# Ribosome-binding factor A and an antibody: what the interface asks for

## The target and its site

Our target is ribosome-binding factor A, a small bacterial protein that helps the small ribosomal subunit mature. The sequence we work with may be one domain of it.

Target sequence: MKEETQRQKKINRQLQRDLGEMLQQDGSAIHSGVMFTVTQVRVTADLSIARVYLSLFPADDPEAIVAKVNDAAGELRYNLGKRVRHQLRKVPELHFYLDDSLDYIEKIEDKLNED

The binder is an antibody Fv, a heavy and a light variable domain.

Starting binder, heavy and light chains: VH: QVQLKQSGPGLVQPGGSLSITCTVSGFSLTSYNVHWVRQSPGKGLEWLGVILVLGSTGYNTPFTSRLSINKDNSKSQVFFKMNSLQSNDTAIYYCARTHKGDSGDLDYWGQGTLVTVSA VL: DIQMTQSPVILSVSPGERVSFSCRASQSISKALHWYQQRTNGSPRLLIKYATTLNSGIPSRFSGSGSGTDFTLSINSVESEDIADYYCQQYLQLPLTFGAGTKLELK

Every structure and every binding effect in this talk is computed; nothing here is measured at the bench. Antibody residues are numbered sequentially along each chain, not by an antibody numbering scheme.

In the starting model, the antibody sits over a largely greasy patch of the target. Met35, Thr39 and Phe57 lie on strands, with Gly33 and Pro58 in loops beside them. The heavy chain covers the strands: Val50 and Leu52 rest on the target's Met35, Leu52 and His35 reach Phe57, and Leu54 meets Thr39. At the edge, heavy Ser31 hydrogen-bonds to the target's Asp110, and heavy Lys100 lies against Glu106. The light chain takes the loops. Its Leu94 pairs backbone to backbone with Gly33 and also touches Met35, Phe57 and Pro58, while Gln93 sits on Gly33.

Each mutant below is compared with the best design so far, the incumbent.

## CDR-H3, CDR-L3 and the floor of CDR-H2

The first mutant changes heavy serine 103 to isoleucine, in CDR-H3. Computed binding goes down sharply, so the starting design remains the incumbent. Ser103 makes only marginal contact with the target's Phe57 and Ala59. With isoleucine there, the model no longer settles on a trustworthy placement of the antibody. A plausible reason is size: isoleucine is much bulkier than serine, and the position lies close to the target.

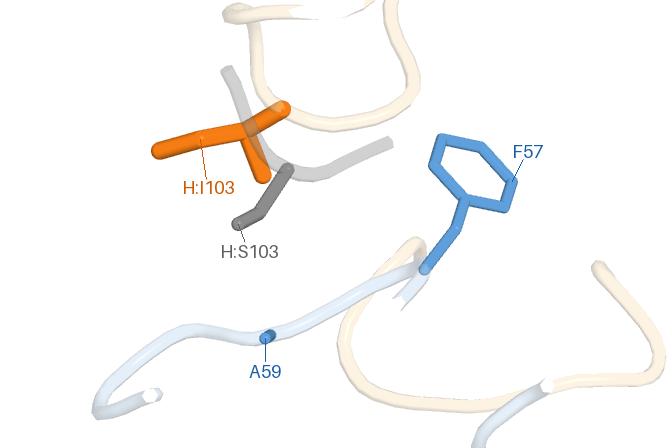
Heavy serine 103 to isoleucine, with the old side chain in gray, the new one in orange, and the target's Phe57 and Ala59 in blue. Here and below, any dashes link polar atoms that lie close in one sampled model; the text follows the consensus of the predictions, so the two can differ.

The next mutant carries two light-chain mutations in CDR-L3, tyrosine 91 to phenylalanine and glutamine 93 to glutamate. By the score it is level with the incumbent, which stays. Tyr91 at first only grazes the target's Pro58; as phenylalanine it lies against Asp60, and light Ala32 now reaches Asp60 too. Residue 93 stays on Gly33 in either form. The extra contacts bring no computed gain, and since the two mutations arrive together, we can't say whether one offsets the other.

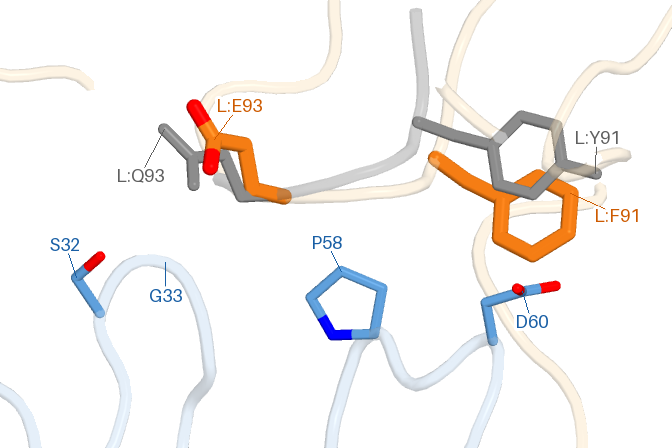
Light glutamine 93 to glutamate and tyrosine 91 to phenylalanine, with the target's Ser32, Gly33, Pro58 and Asp60.

Now to CDR-H2, where heavy glycine 58 is changed to aspartate. The mutant is far inferior by the score, and the incumbent is kept. Gly58 lightly touches the target's Met35, and the aspartate version yields no dependable pose. Glycine has no side chain, so the likely problem is that there is little room here for one, though aspartate's charge beside a greasy methionine may add to it.

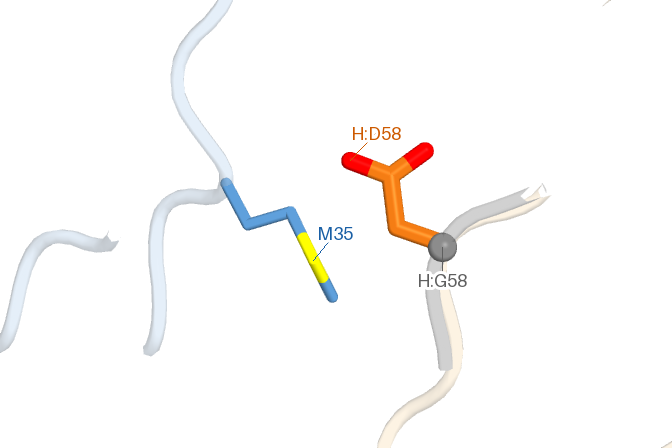
Heavy glycine 58 to aspartate, laid onto the earlier design's pose, with the target's Met35.

Back in CDR-H3, heavy leucine 106 becomes methionine. The computed effect is negligible, and the incumbent holds its place. Neither side chain has a lasting contact with the target, and both are greasy and similar in size, which fits a quiet result. Heavy Val50 does lose its contact with the target's Met35, but at no visible cost in the score.

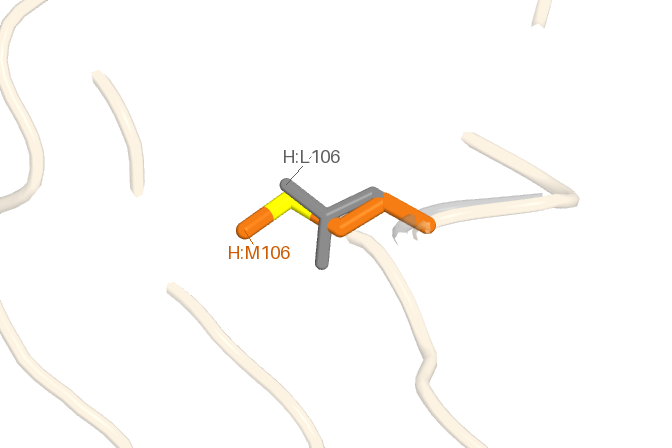
Heavy leucine 106 to methionine, with the old binder laid onto the new pose and no target residue close enough to be drawn.

A double mutant follows: heavy glycine 58 to leucine, together with heavy lysine 100 to arginine. The modelled interface deteriorates badly, and the mutant is set aside. Gly58 is again the residue beside the target's Met35, while Lys100 begins against Glu106. Once both are changed, the antibody has no reliable placement. Arginine keeps lysine's positive charge, so the bulk of leucine at 58 is the likelier culprit, but this mutant alone cannot prove it.

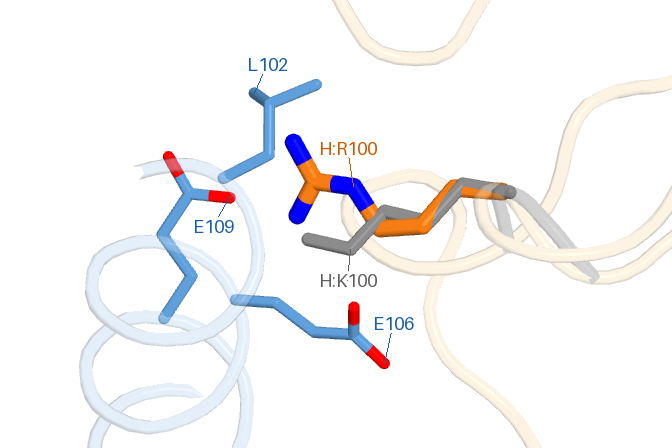
Heavy lysine 100 to arginine, laid onto the earlier design's pose, with the target's Leu102, Glu106 and Glu109.

## CDR-H1, with CDR-H2 and CDR-L1 nearby

In CDR-H1, heavy threonine 30 is mutated to asparagine. This one is computed to be neutral, and nothing is carried forward. Neither residue holds a steady contact with the target. Swapping one small polar side chain for another, away from the interface, would be expected to change little.

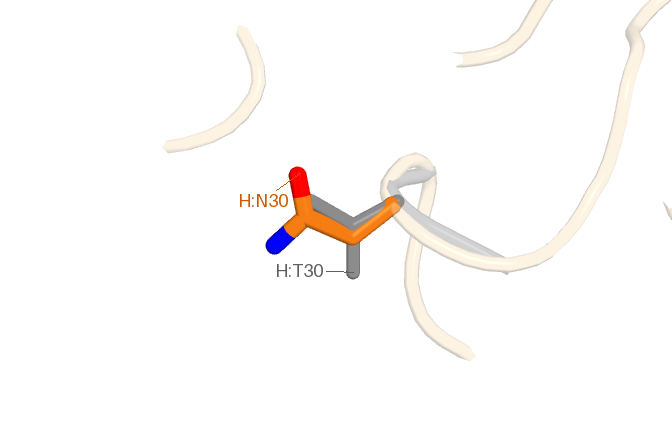
Heavy threonine 30 to asparagine, with the old binder laid onto the new pose and no target residue close enough to be drawn.

The same position comes back in a pair: heavy threonine 30 to leucine and heavy glycine 58 to tyrosine. The pair is computed to be strongly unfavorable, and the incumbent is unchanged. Once more the model finds no convincing pose. Thr30 has no steady contact to lose, whereas tyrosine puts a large ring where glycine sits near the target's Met35. That makes crowding at 58 the natural suspect, though leucine 30 is never tested by itself.

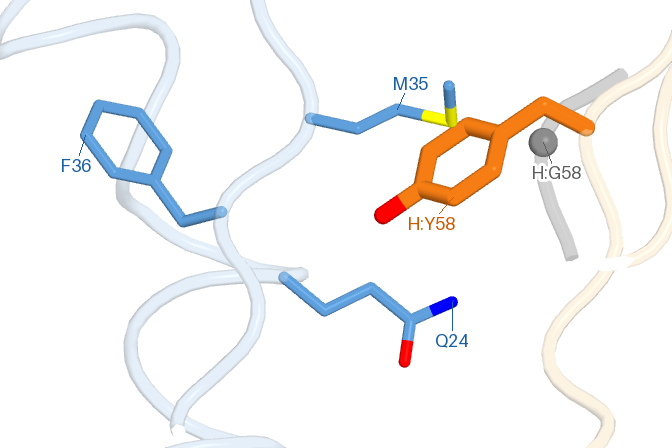
Heavy glycine 58 to tyrosine, with the target's Gln24, Met35 and Phe36.

Three residues along CDR-H1, heavy asparagine 33 is changed to histidine. The modelled interface improves by a large margin, and this mutant becomes the incumbent. Asn33 only brushes the target's Phe57; His33 lies firmly against it. An aromatic ring is a better partner for phenylalanine than a small polar amide, which is probably a good part of the gain. Other contacts appear as well: heavy Val2 reaches Glu114 and heavy His99 reaches Asp110. One newcomer looks unhelpful, since heavy Arg97 now sits near Lys111, positive beside positive.

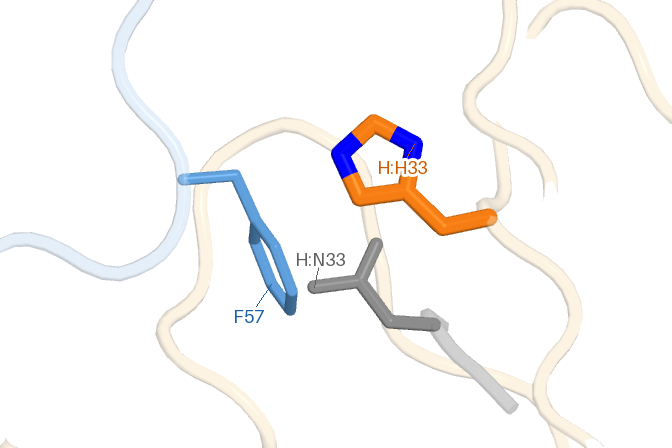
Heavy asparagine 33 to histidine, with the target's Phe57.

On the light chain, serine 30 in CDR-L1 becomes asparagine. Computed binding is essentially unchanged, and the histidine 33 design stays in front. Both side chains are small and polar, and both make only slight contact with the target's Asp60, so there is little reason to expect a difference.

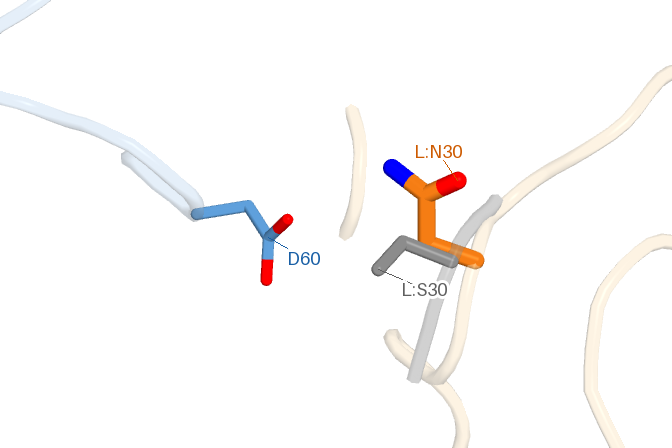
Light serine 30 to asparagine, with the target's Asp60.

## The CDR-H3 tip and its neighbours

Heavy histidine 99, in CDR-H3, is mutated to phenylalanine. The mutant is inferior by the score and is not kept. His99 lies against the target's Lys107 and Asp110 and hydrogen-bonds to Asp110. Phe99 moves over to Glu106, and three other contacts disappear: Val2 with Glu114, the Ser31 hydrogen bond to Asp110, and the Tyr32 hydrogen bond to Glu114. Phenylalanine's side chain cannot form hydrogen bonds, so in this setting it likely gives up polar contacts without adequate return.

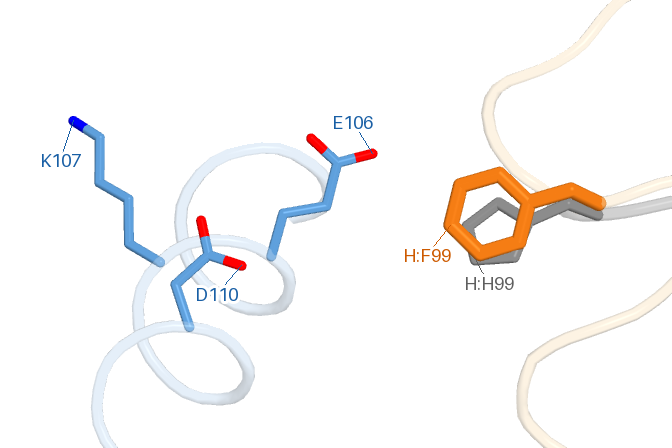
Heavy histidine 99 to phenylalanine, with the target's Glu106, Lys107 and Asp110.

Next door in space, heavy tyrosine 32 of CDR-H1 is changed to aspartate. Computed binding goes down, and the incumbent survives. Tyr32 hydrogen-bonds to the target's Glu114; Asp32 has no steady contact at all. The contacts of Val2 with Glu114 and Ser31 with Asp110 go too. Placing a negative charge near two target acids is probably unfavorable. The awkward closeness of Arg97 and Lys111 also vanishes, but that relief is evidently not enough.

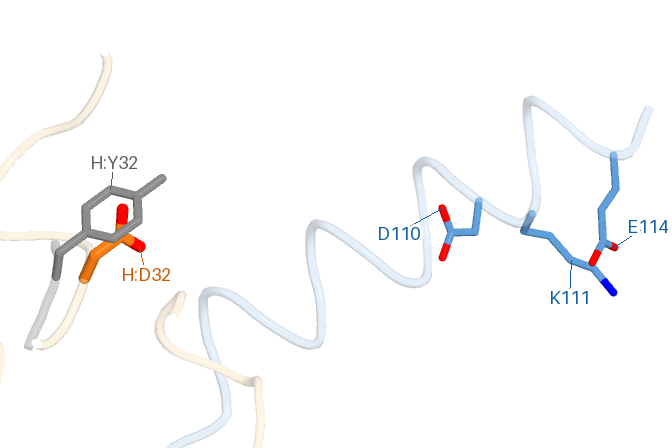
Heavy tyrosine 32 to aspartate, with the target's Asp110, Lys111 and Glu114.

Light glutamine 93 to glutamate returns, this time as a single mutation. It is computed to be unfavorable, and the incumbent stays. The residue touches the target's Gly33 before and after, so the contacts offer no explanation. Paired with phenylalanine 91 in the starting design, the same mutation came out level; both the partner and the background differ here.

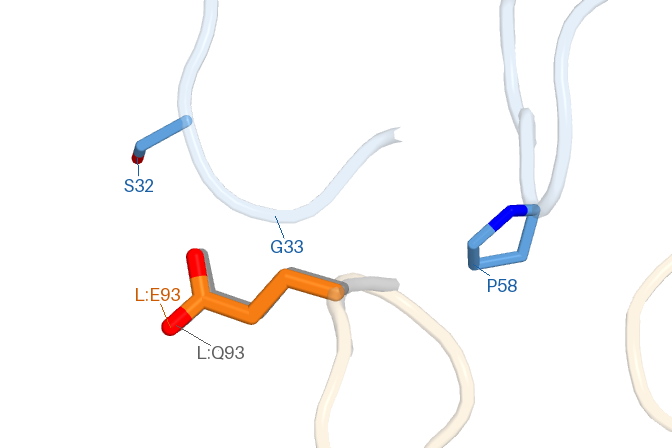
Light glutamine 93 to glutamate, with the target's Ser32, Gly33 and Pro58.

Two heavy-chain mutations now come together in CDR-H3: histidine 99 to phenylalanine and aspartate 102 to proline. The double mutant is superior by the score, a plain improvement, and it replaces the incumbent. Much is given up: Asp102's salt bridge with the target's Lys107, His99's hydrogen bond to Asp110, and the hydrogen bonds of Ser31 and Tyr32. In exchange, Phe99 settles against Asp103, and Pro102 lies on Ala59, with a backbone-to-backbone hydrogen bond there. The light chain closes in as well, Tyr91 onto Ala59 and Asp60, and Leu92 onto Asp60. Arg97 no longer crowds Lys111.

Phenylalanine 99 alone is computed to be worse, so the gain depends on proline 102 being present. Whether proline would do as well without phenylalanine is untested. A modest inference is that greasy proline suits small, greasy Ala59 better than a charged aspartate does.

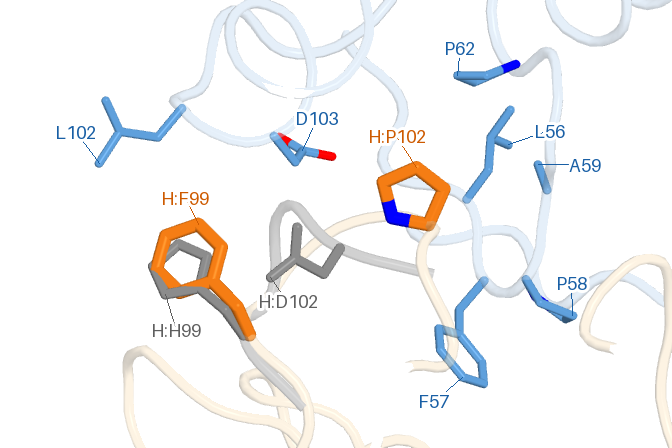
Heavy histidine 99 to phenylalanine and aspartate 102 to proline, with the old binder laid onto the new pose and the target's Leu56, Phe57, Pro58, Ala59, Pro62, Leu102 and Asp103.

## CDR-L2, CDR-L3 and the heavy-chain centre

Two light-chain tyrosines change at once: tyrosine 50 to arginine in CDR-L2 and tyrosine 91 to leucine in CDR-L3. The modelled interface deteriorates, and the pair is dropped. Arg50 does gain a salt bridge with the target's Asp60, light Ser30 hydrogen-bonds to the same residue, and heavy Thr98 reaches Phe57. But Leu91 keeps only Pro58, where Tyr91 also covers Ala59 and Asp60, and light Leu96 loses Pro58. The smaller leucine probably covers less of the loop, and the new charge pair does not make up the difference. The two mutations are not separated.

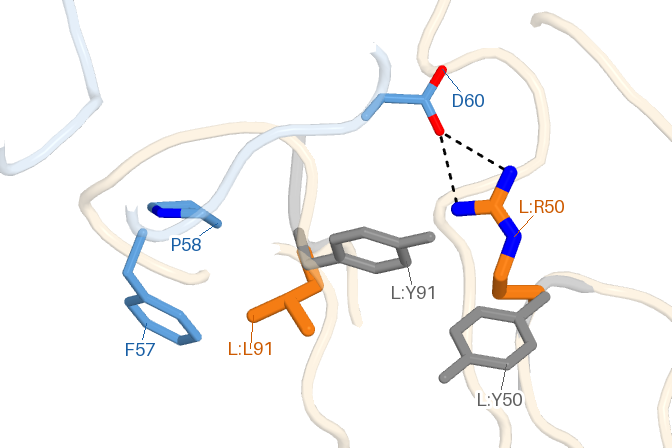
Light tyrosine 91 to leucine and tyrosine 50 to arginine, with the old binder laid onto the new pose and the target's Phe57, Pro58 and Asp60.

Heavy histidine 33 is turned back to asparagine, now in the newer background. Computed binding goes down, and histidine stays. The firm contact with the target's Phe57 shrinks to a light touch, and the whole pose shifts. This mirrors the earlier exchange at 33, and the same inference serves: Phe57 favors an aromatic partner over a small amide.

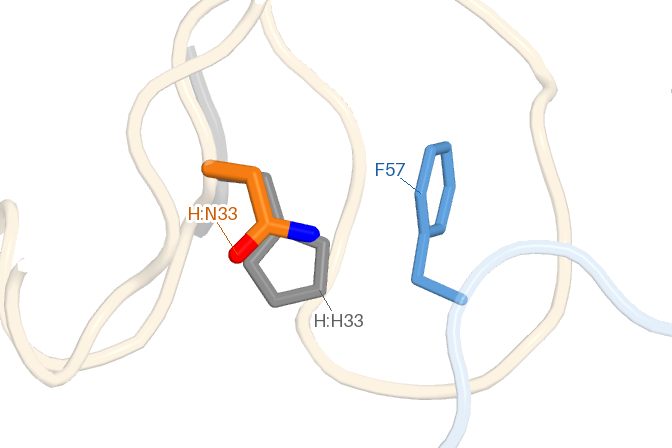
Heavy histidine 33 to asparagine, with the target's Phe57.

Another pair joins two heavy-chain glycines: glycine 58 to methionine and glycine 101 to asparagine. The result is far inferior by the score, and the incumbent is untouched. Gly58 sits by the target's Met35, and Gly101 skims Leu56, Phe57 and Asp103. With side chains at both places, the model again loses any dependable pose. Crowding would explain it, and 58 has now failed in each form tried, but asparagine 101 may share the blame.

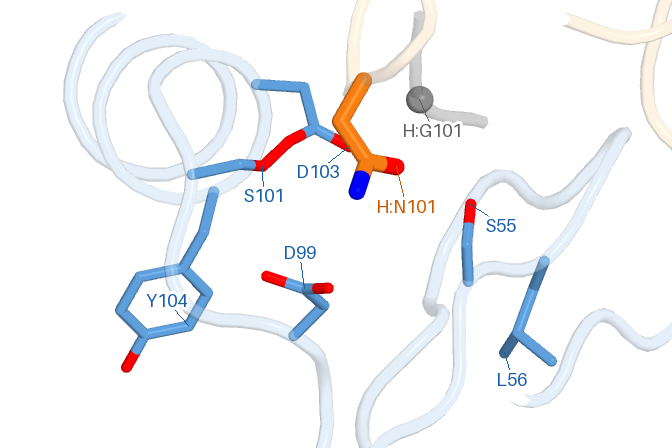
Heavy glycine 101 to asparagine, laid onto the earlier design's pose, with the target's Ser55, Leu56, Asp99, Ser101, Asp103 and Tyr104.

Heavy lysine 100 to arginine is now tried by itself. It scores about even with the incumbent, which is retained. Lys100 barely meets the target's Asp103, while Arg100 lies on Leu102. The positive charge is preserved, and the new contact adds nothing the score can see. This also makes arginine 100 an unlikely cause of the earlier collapse alongside leucine 58, although the background has changed since.

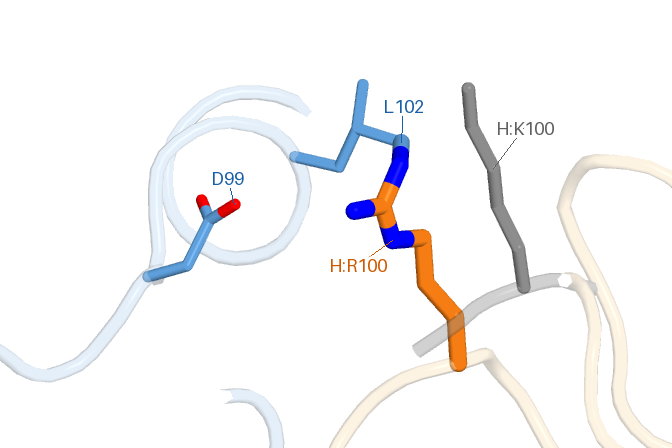
Heavy lysine 100 to arginine, with the target's Asp99 and Leu102.

## The whole complex

That closes the series. The best design is the starting antibody with three heavy-chain mutations, asparagine 33 to histidine, histidine 99 to phenylalanine and aspartate 102 to proline, and it is computed to be far superior to the start.

Final binder, heavy and light chains: VH: QVQLKQSGPGLVQPGGSLSITCTVSGFSLTSYHVHWVRQSPGKGLEWLGVILVLGSTGYNTPFTSRLSINKDNSKSQVFFKMNSLQSNDTAIYYCARTFKGPSGDLDYWGQGTLVTVSA VL: DIQMTQSPVILSVSPGERVSFSCRASQSISKALHWYQQRTNGSPRLLIKYATTLNSGIPSRFSGSGSGTDFTLSINSVESEDIADYYCQQYLQLPLTFGAGTKLELK

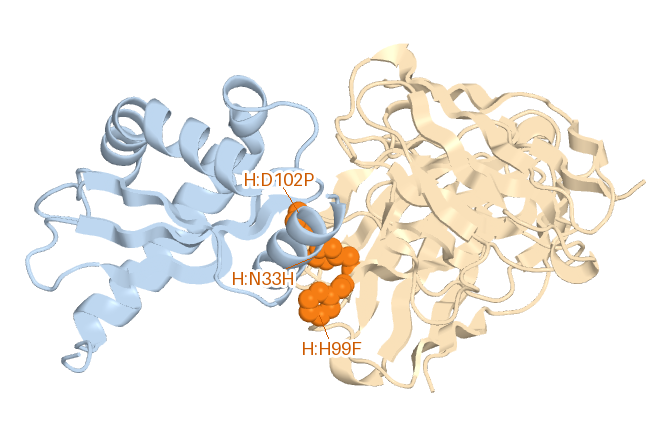
The whole final complex, with the target in pale blue, the binder in pale orange, and the side chains that differ from the start shown as orange spheres.

## What this target wants from a binder

The predictions favor a greasy, partly aromatic surface laid over the target's strands, with the light chain closing over the neighbouring loops. At heavy 33 they favor histidine over asparagine in both backgrounds tested, facing Phe57. Heavy His35, Leu52 and Leu54 cover Phe57, Met35, Thr37 and Thr39 in the final model; they are never mutated, so keeping them is the cautious choice.

In CDR-H3, the predictions favor phenylalanine 99 and proline 102 as a pair, against Asp103 and Ala59. Phenylalanine 99 without the proline is predicted to cost binding. Serine 103 is best left small, on the evidence of isoleucine alone.

Heavy 58 gives the firmest warning. Aspartate, leucine, tyrosine and methionine all cost the model its pose, the first as a single mutation and the others in pairs, so the predictions favor glycine. Glycine 101 deserves similar care, with less certainty.

On the light chain, Leu94 holds Gly33 through its backbone, and Tyr91 spans Pro58, Ala59 and Asp60. The predictions favor a broad aromatic at 91: phenylalanine is tolerated alongside glutamate 93, while leucine does worse alongside arginine 50. At 93, neutral glutamine looks safer than glutamate, though the reason is unclear. A new salt bridge to Asp60 is no guarantee of a gain.

Near the target's acidic Asp110 and Glu114, an added negative charge at heavy 32 is best avoided, although that test predates the final CDR-H3. Elsewhere there is freedom: asparagine at heavy 30 or light 30, methionine at heavy 106 and arginine at heavy 100 all leave computed binding about where it was.